Designing a nanobody against a putative tRNA methyltransferase

A binder at this site had a mixed surface to satisfy. The patch was built largely from loops, with aromatic rings and prolines lying among charged side chains and exposed backbone. Covering nonpolar groups is generally favorable, but a polar group that loses its water needs a new partner in return.

The target was a putative tRNA (adenine(37)-N6)-methyltransferase from Stappiaceae, or possibly one domain of it. All structures and binding changes described here were computed, and none was measured in the lab.

Target sequence: MMNTTLRVIGTVRPFAEGFRVTIDKDYAPGLKGLSDFSHAIVVWLAHETDTDGSQHALSFPSPYTASEEAVGVFATRSPQRPNPVCFSIVHLLSVDETKGVITTPFIDTLPDTPVIDIKPYFPASDLVKSASIPRHFGHWPSCYEDSASFDWDAEFR

Starting nanobody: QVKLEESGGGSVQAGGSLRLSCAASGHTSNILDMGWFRQVPGKEREGVARIFPETGTTWYADSVRDRFTISQDNAKNTVYLQMNSLKLEDTAIYYCTLQKGYDWFFSRGSAVWGQGTQVTVSS

Folding the sequences together gives this model.
Amino acid sequence: MMNTTLRVIGTVRPFAEGFRVTIDKDYAPGLKGLSDFSHAIVVWLAHETDTDGSQHALSFPSPYTASEEAVGVFATRSPQRPNPVCFSIVHLLSVDETKGVITTPFIDTLPDTPVIDIKPYFPASDLVKSASIPRHFGHWPSCYEDSASFDWDAEFR
Amino acid sequence: QVKLEESGGGSVQAGGSLRLSCAASGHTSNILDMGWFRQVPGKEREGVARIFPETGTTWYADSVRDRFTISQDNAKNTVYLQMNSLKLEDTAIYYCTLQKGYDWFFSRGSAVWGQGTQVTVSS
Repeated sequence: MMNTTLRVIGTVRPFAEGFRVTIDKDYAPGLKGLSDFSHAIVVWLAHETDTDGSQHALSFPSPYTASEEAVGVFATRSPQRPNPVCFSIVHLLSVDETKGVITTPFIDTLPDTPVIDIKPYFPASDLVKSASIPRHFGHWPSCYEDSASFDWDAEFR
Repeated sequence: QVKLEESGGGSVQAGGSLRLSCAASGHTSNILDMGWFRQVPGKEREGVARIFPETGTTWYADSVRDRFTISQDNAKNTVYLQMNSLKLEDTAIYYCTLQKGYDWFFSRGSAVWGQGTQVTVSS
């Protein structure tokens, strides 16, 4: 088994009006050009749910209210997984390349969550118009913008 | 759904204090954070204070830092905003907000807003 070192490049820190993704000084030059995009993909570690990876469950008995079936971890977005690598699409409100600070209204992380990568959102690679999901999720919103008004409390056990 | 019940507003002279409260009811699982925004009529709303209940971590706007304190009572799903040394420029409608987070599916999040509580500071 190969071990690979990932570098933490920044941190998610909330503030009164939203969230800041603060990129360490050494990596801030990598933000050049990002402000021309409306959205980015922030890759982060769910480090606070991390347990010994050899002991992580690989399936969950019935995580969704829409199904009684057990689901393998890789068919979920749960942070409880062998490598707790997560990602979020975020709206870029501002990118300060000099200070290394990105502002977004929302990212579903706890304070001080480590960031390991950022990629711009490209519709040409990241949007699949004909994607399908299991039929029991057929009532879920079909796009990012519609998810904010959906009753997610009813969907998870 | 989650509902927010706000209370504690009113009128006070400059230098005085008020305490706002915001109680969440209904589906109160998966709360990521709670806090307040405020709005002066004719201006954009601005964030005031915010708390993450799971960790107790707090944040404040620079204009209220050291004067306002946000705190929580997790047994009642309630947050409080203690506003001390109030200034004329603190006059606004204060809106409690609540944001959800979910372990099984990273959503873009959704904010629930209270109806607003008037705070008026006079000289």

Residues are numbered sequentially along each chain, without an antibody numbering scheme. In the starting model, the binder's CDR2 lay against target residues P14 to F19 and the nearby L110 and P111. Its CDR3 reached across target F106 and D108 to the stretch from Y144 to F156. Each round made one or two swaps in the working design, meaning the best design up to that point.

Round 1. With R50N in CDR2, the binder was predicted to bind the target far less tightly. Binder R50 had donated hydrogen bonds to the backbone of target F15 and G18 while resting against A16 and F19. The variant could not be placed reliably, so its contacts were unknown. Asparagine was probably too short to reach the carbonyls that arginine had served. The working design kept R50.

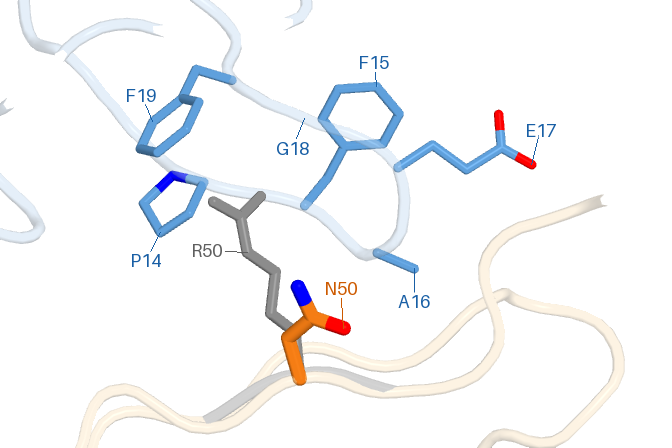
R50N near target residues P14 to F19, with the variant laid onto the earlier design's pose, the old side chain in gray, the new one in orange and target residues in blue. Throughout, dashed lines are the polar contacts of just the one model drawn; a bond that most other predictions lack is treated as absent in the text.

Round 2. The binder received E54R in CDR2 and D103S in CDR3, and the predicted outcome for binding was an improvement. Position 54 lay against target L110 both before and after. Binder D103 had only grazed target R77, S78 and P79, whereas S103 hydrogen bonded through its backbone to target D108. Binder R50 also gained a bond to the backbone of target A16. Removing a negative charge near an aspartate plausibly helped, although this round could not separate the swaps. Both were carried forward.

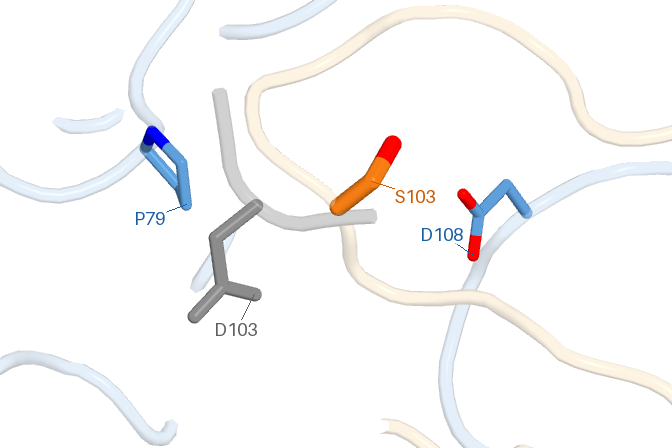
D103S beside target P79 and D108.

Round 3. Introduced together, T57I in CDR2 and S107K in CDR3 were a setback for predicted binding. Isoleucine touched target P111, as threonine had. Binder S107 had skimmed target F106, Y144, S147 and W152, and the lysine settled against W152. Elsewhere, binder H27 lost contact with target D153. A charge may have been unwelcome among those rings, but either swap could have been responsible, and neither was kept.

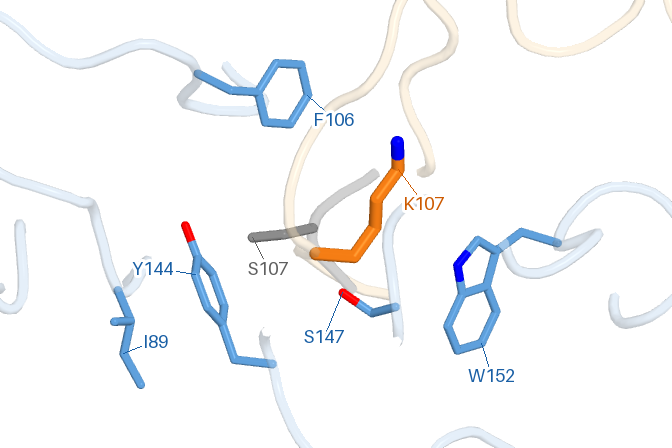
S107K among target F106, Y144, S147 and W152.

Round 4. When L32S in CDR1 and R54Y in CDR2 were introduced, binding was predicted to weaken greatly. Binder L32 had leaned on target F106, and binder R54 on target L110. No trustworthy arrangement emerged for the variant. Serine may have removed useful nonpolar cover, or the rigid tyrosine ring may have fitted poorly where flexible chains had lain. The working design stayed as it was.

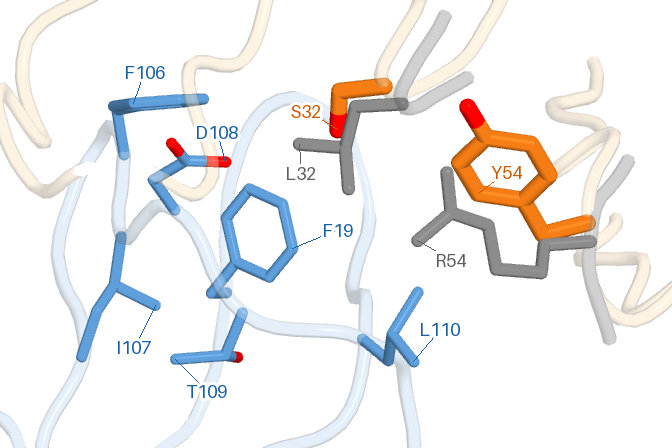
L32S and R54Y with target F19 and the stretch from F106 to L110.

Round 5. With S107V, the modelled binder appeared to hold the target about as tightly as before. Valine made fuller contact with target S147 and W152, which serine had only brushed, and the binder's own F106 gained contact with target S88 and I89. A small nonpolar side chain evidently fitted here, but the added contacts brought no clear benefit. The swap was not retained.

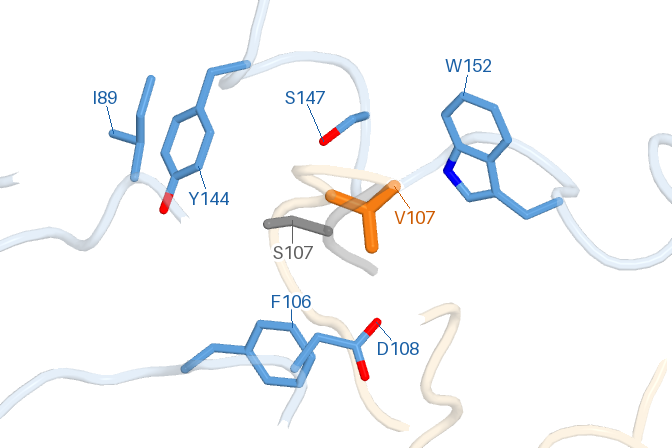
S107V near target I89, F106, S147 and W152.

Round 6. The swap F105D was made in CDR3, and the computed outcome for binding was an improvement. Binder F105 had rested on target R77, whereas aspartate touched and hydrogen bonded to target S88. Its neighbors adjusted too: binder W104 traded contact with target F60 for R77, and the backbone of binder F106 bonded to target W152. A carboxylate probably suited this polar spot near an arginine better than a phenyl ring did, and it may have helped the loop settle. F105D joined the working design.

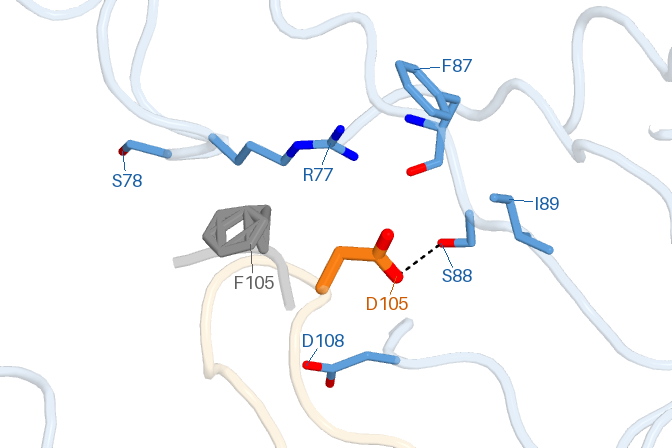
F105D beside target R77, F87, S88 and I89.

Round 7. Introduced into this binder, D105E was a roughly neutral change for predicted binding. The longer acid gave up the hydrogen bond to target S88. In exchange it formed a salt bridge with target R77, bonded to the backbone of F87 and touched C86. The position therefore seemed to accept either acid, each finding its own polar partners. D105 stayed.

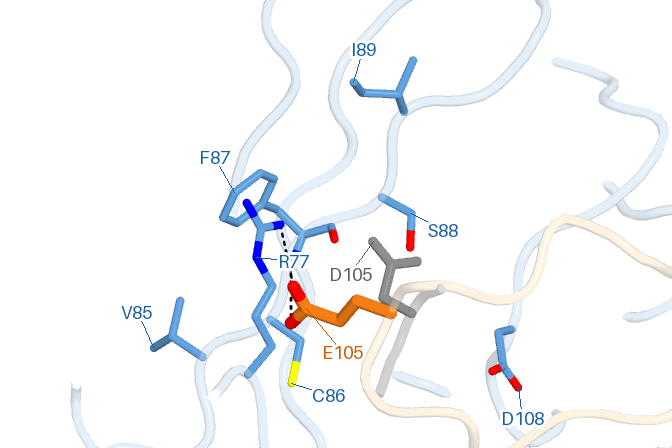
D105E with target R77, C86, F87 and S88.

Round 8. When S103A was introduced, binding was expected to stay about the same. Alanine preserved the backbone hydrogen bond to target D108 and added contact with target P79. Because that bond came from the binder's main chain, the serine hydroxyl appeared dispensable. The working design retained S103.

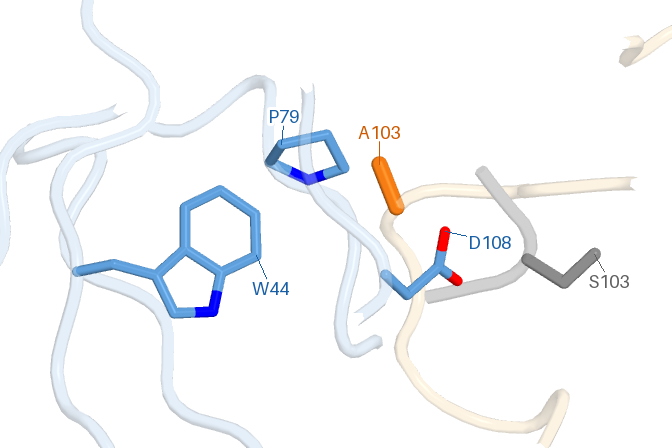
S103A near target W44, P79 and D108, with the old binder laid onto the new pose.

Round 9. With L32R and R50E, the binder was predicted to bind much less tightly. Binder L32 had covered target F106, and binder R50 had bonded to the backbone of target A16 and G18. The variant's placement was too uncertain to show new contacts. Glutamate cannot normally donate hydrogen bonds to carbonyls, and losing R50 had been costly in round 1, so that swap may have been enough. The effect of L32R remained unknown, and both were dropped.

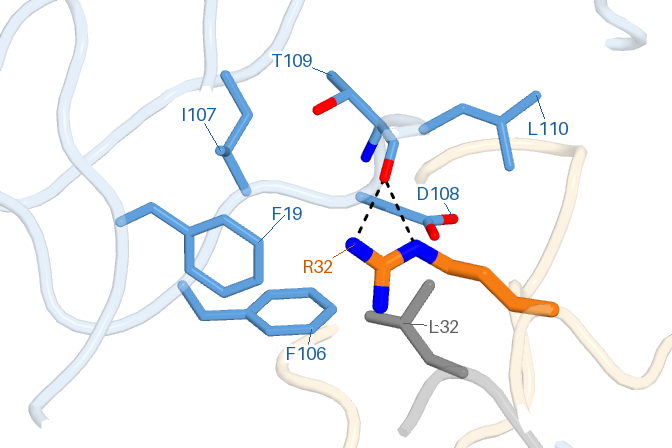
L32R with target F19 and residues F106 to L110.

Round 10. The binder was given Q99I in CDR3, and predicted binding showed essentially no change. Glutamine and isoleucine both lay against target F106. The ring seemed to be served equally well by either side chain, so the more hydrophobic one offered no evident advantage. Q99 remained in place.

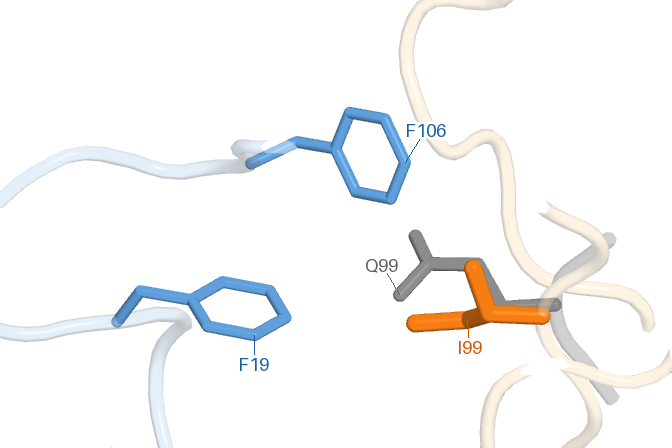
Q99I beside target F19 and F106.

Round 11. Introduced together into CDR2, R50Y and F52Y were a large setback for computed binding. Binder F52 had nestled among target P14, F19 and P111, while binder R50 held the backbone of target A16 and G18. The variant had no dependable binding geometry. Tyrosine lacks arginine's charge and its spread of hydrogen bond donors, which fitted the earlier losses at position 50, though F52Y could also have contributed. Neither swap was adopted.

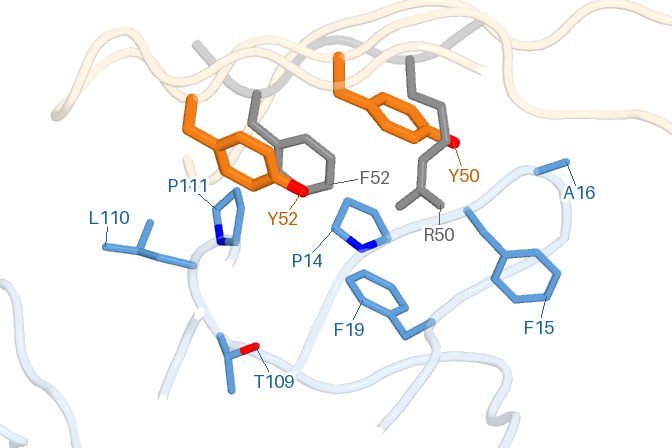
R50Y and F52Y near target P14, F15, A16, F19 and P111.

Round 12. When L32V in CDR1 and Y102S in CDR3 were introduced, binding was predicted to weaken. Valine still reached target F106. Binder S102 kept the backbone bond to target D108 but touched W152, where tyrosine had touched L110. Further along the loop, binder S103 and F106 lost their backbone bonds to target D108 and W152, respectively, and binder D105 came close to the like charge of target D108. New contacts from binder S107 and R108 apparently did not compensate. The tyrosine may have braced CDR3, but its role was not isolated, and both swaps were discarded.

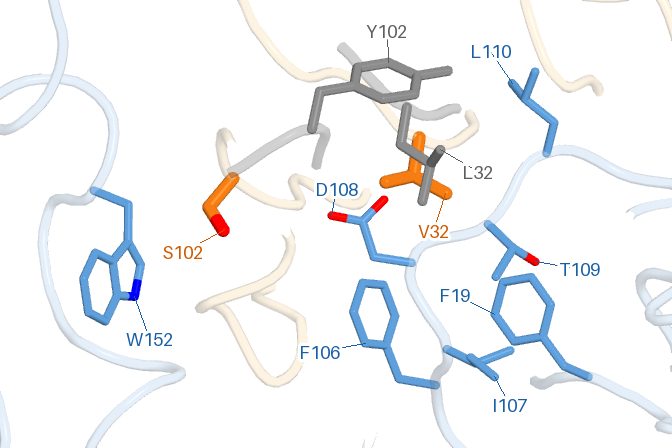
L32V and Y102S with target F106, D108, L110 and W152.

Round 13. With W104M and R108I in CDR3, the modelled binder appeared to bind less tightly. Binder W104 had filled a pocket lined by target P63, Y64, T76 to P79 and F156, of which methionine reached only F156. Isoleucine preserved the arginine's contacts with target Y144, S147 and A148. The hydrogen bonds from binder D105 to target S88 and from binder F106 to target W152 disappeared. The emptier pocket was the likelier cause, although an effect of R108I could not be excluded. The working design was unchanged.

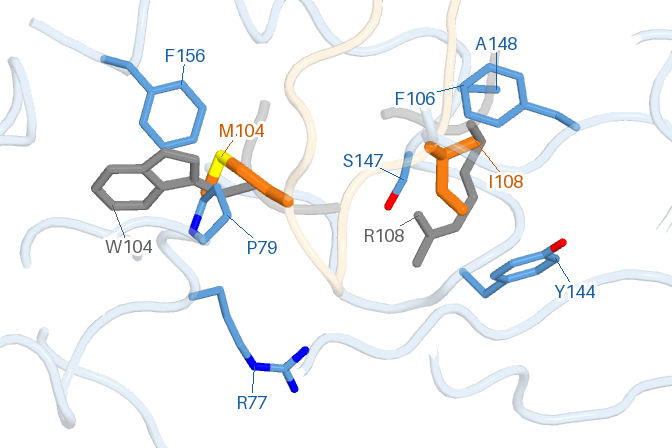
W104M and R108I with target R77, P79, Y144, S147, A148 and F156.

Round 14. The swap F52Y was made alone, and the predicted outcome for binding was a decline. Tyrosine stayed against target P14 and P111 but lost F19. Its hydroxyl probably sat poorly in this nonpolar niche and displaced the ring. The decline was milder than in round 11, suggesting that R50Y had added harm of its own there. F52 was kept.

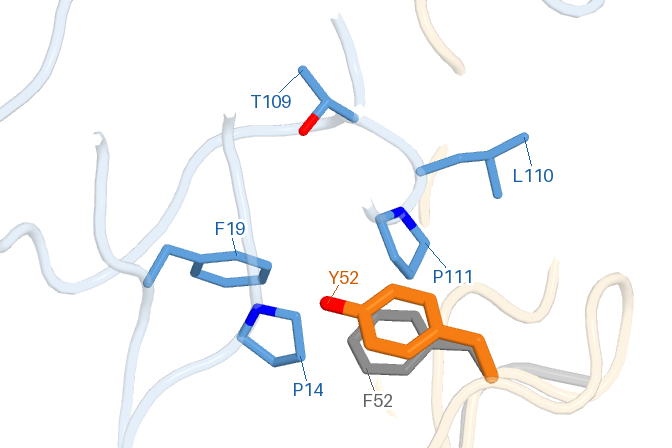
F52Y among target P14, F19 and P111.

Round 15. Introduced into the working design, S103D, a return to the starting residue, was a setback for predicted binding. Aspartate kept the backbone bond to target D108 and touched P79, just as alanine had, but it also put a negative charge beside D108. Binder F106 lost its hydrogen bond to target W152, and binder S110 lost its bond to the backbone of target A148. Charge repulsion was the likely explanation, which suggested that D103S had contributed in round 2. S103 stayed.

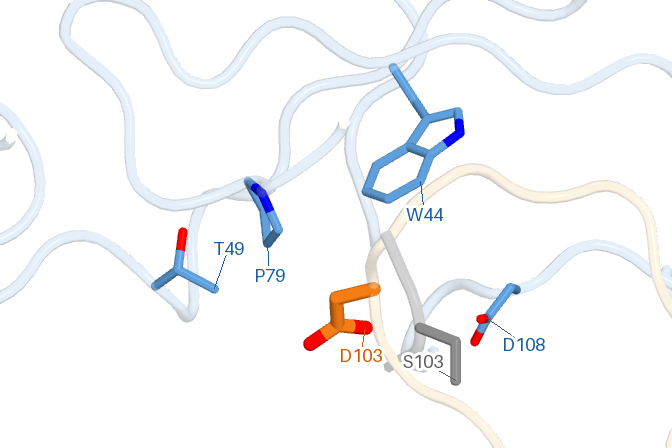
S103D near target W44, T49, P79 and D108, with the old binder laid onto the new pose.

Round 16. When W104F and G109S were introduced into CDR3, binding was computed to weaken. Phenylalanine held on to target R77, S78, P79 and F156 but no longer reached P63, Y64 or T76. Binder S109 rested on target F106, which glycine had scarcely met. As in round 13, the hydrogen bonds to target S88 and W152 were lost. The smaller ring probably underfilled the pocket, though the accompanying swap again left the cause uncertain. Neither was carried forward.

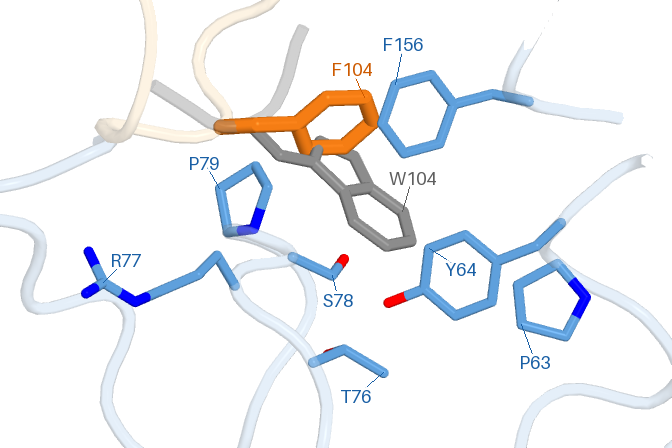
W104F among target P63, Y64, T76 to P79 and F156.

The best design overall was the one reached in round 6, carrying E54R, D103S and F105D. It was predicted to bind far better than the starting nanobody, and its interface was modelled with moderate confidence.

Final sequence: QVKLEESGGGSVQAGGSLRLSCAASGHTSNILDMGWFRQVPGKEREGVARIFPRTGTTWYADSVRDRFTISQDNAKNTVYLQMNSLKLEDTAIYYCTLQKGYSWDFSRGSAVWGQGTQVTVSS

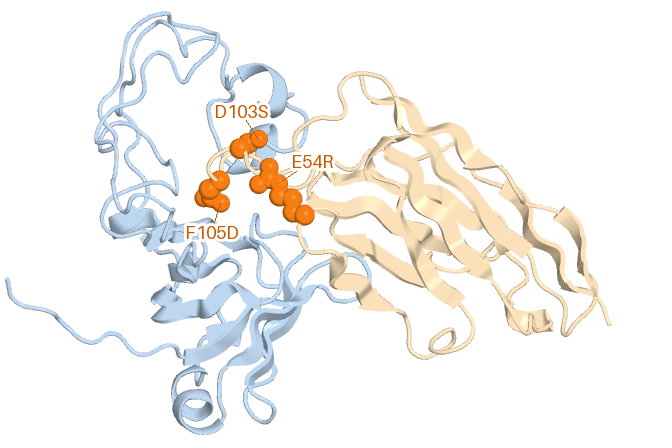
The whole final complex, with the target in pale blue, the binder in pale orange and the side chains changed by E54R, D103S and F105D as orange spheres.

Against this target, the predictions favored a binder anchored through both CDR2 and CDR3. In CDR2, they favored arginine at 50 to bond with the backbone of the target loop around A16 and G18, and phenylalanine at 52 to sit among target P14, F19 and P111. In CDR3, they favored a small uncharged residue at 103 beside target D108, and either acid at 105 near target R77 and S88. Tryptophan at 104 appeared to be the best filler tried for its pocket, and binder L32 and Y102 also seemed worth preserving, although the evidence for these positions came only from paired swaps. The separate value of binder R54 was never established.

The changes to avoid were replacing binder R50, adding a hydroxyl at 52, placing an acid at 103 and, probably, shrinking the side chain at 104. Extra hydrophobic character from isoleucine at 99 or valine at 107 was tolerated but brought no predicted gain.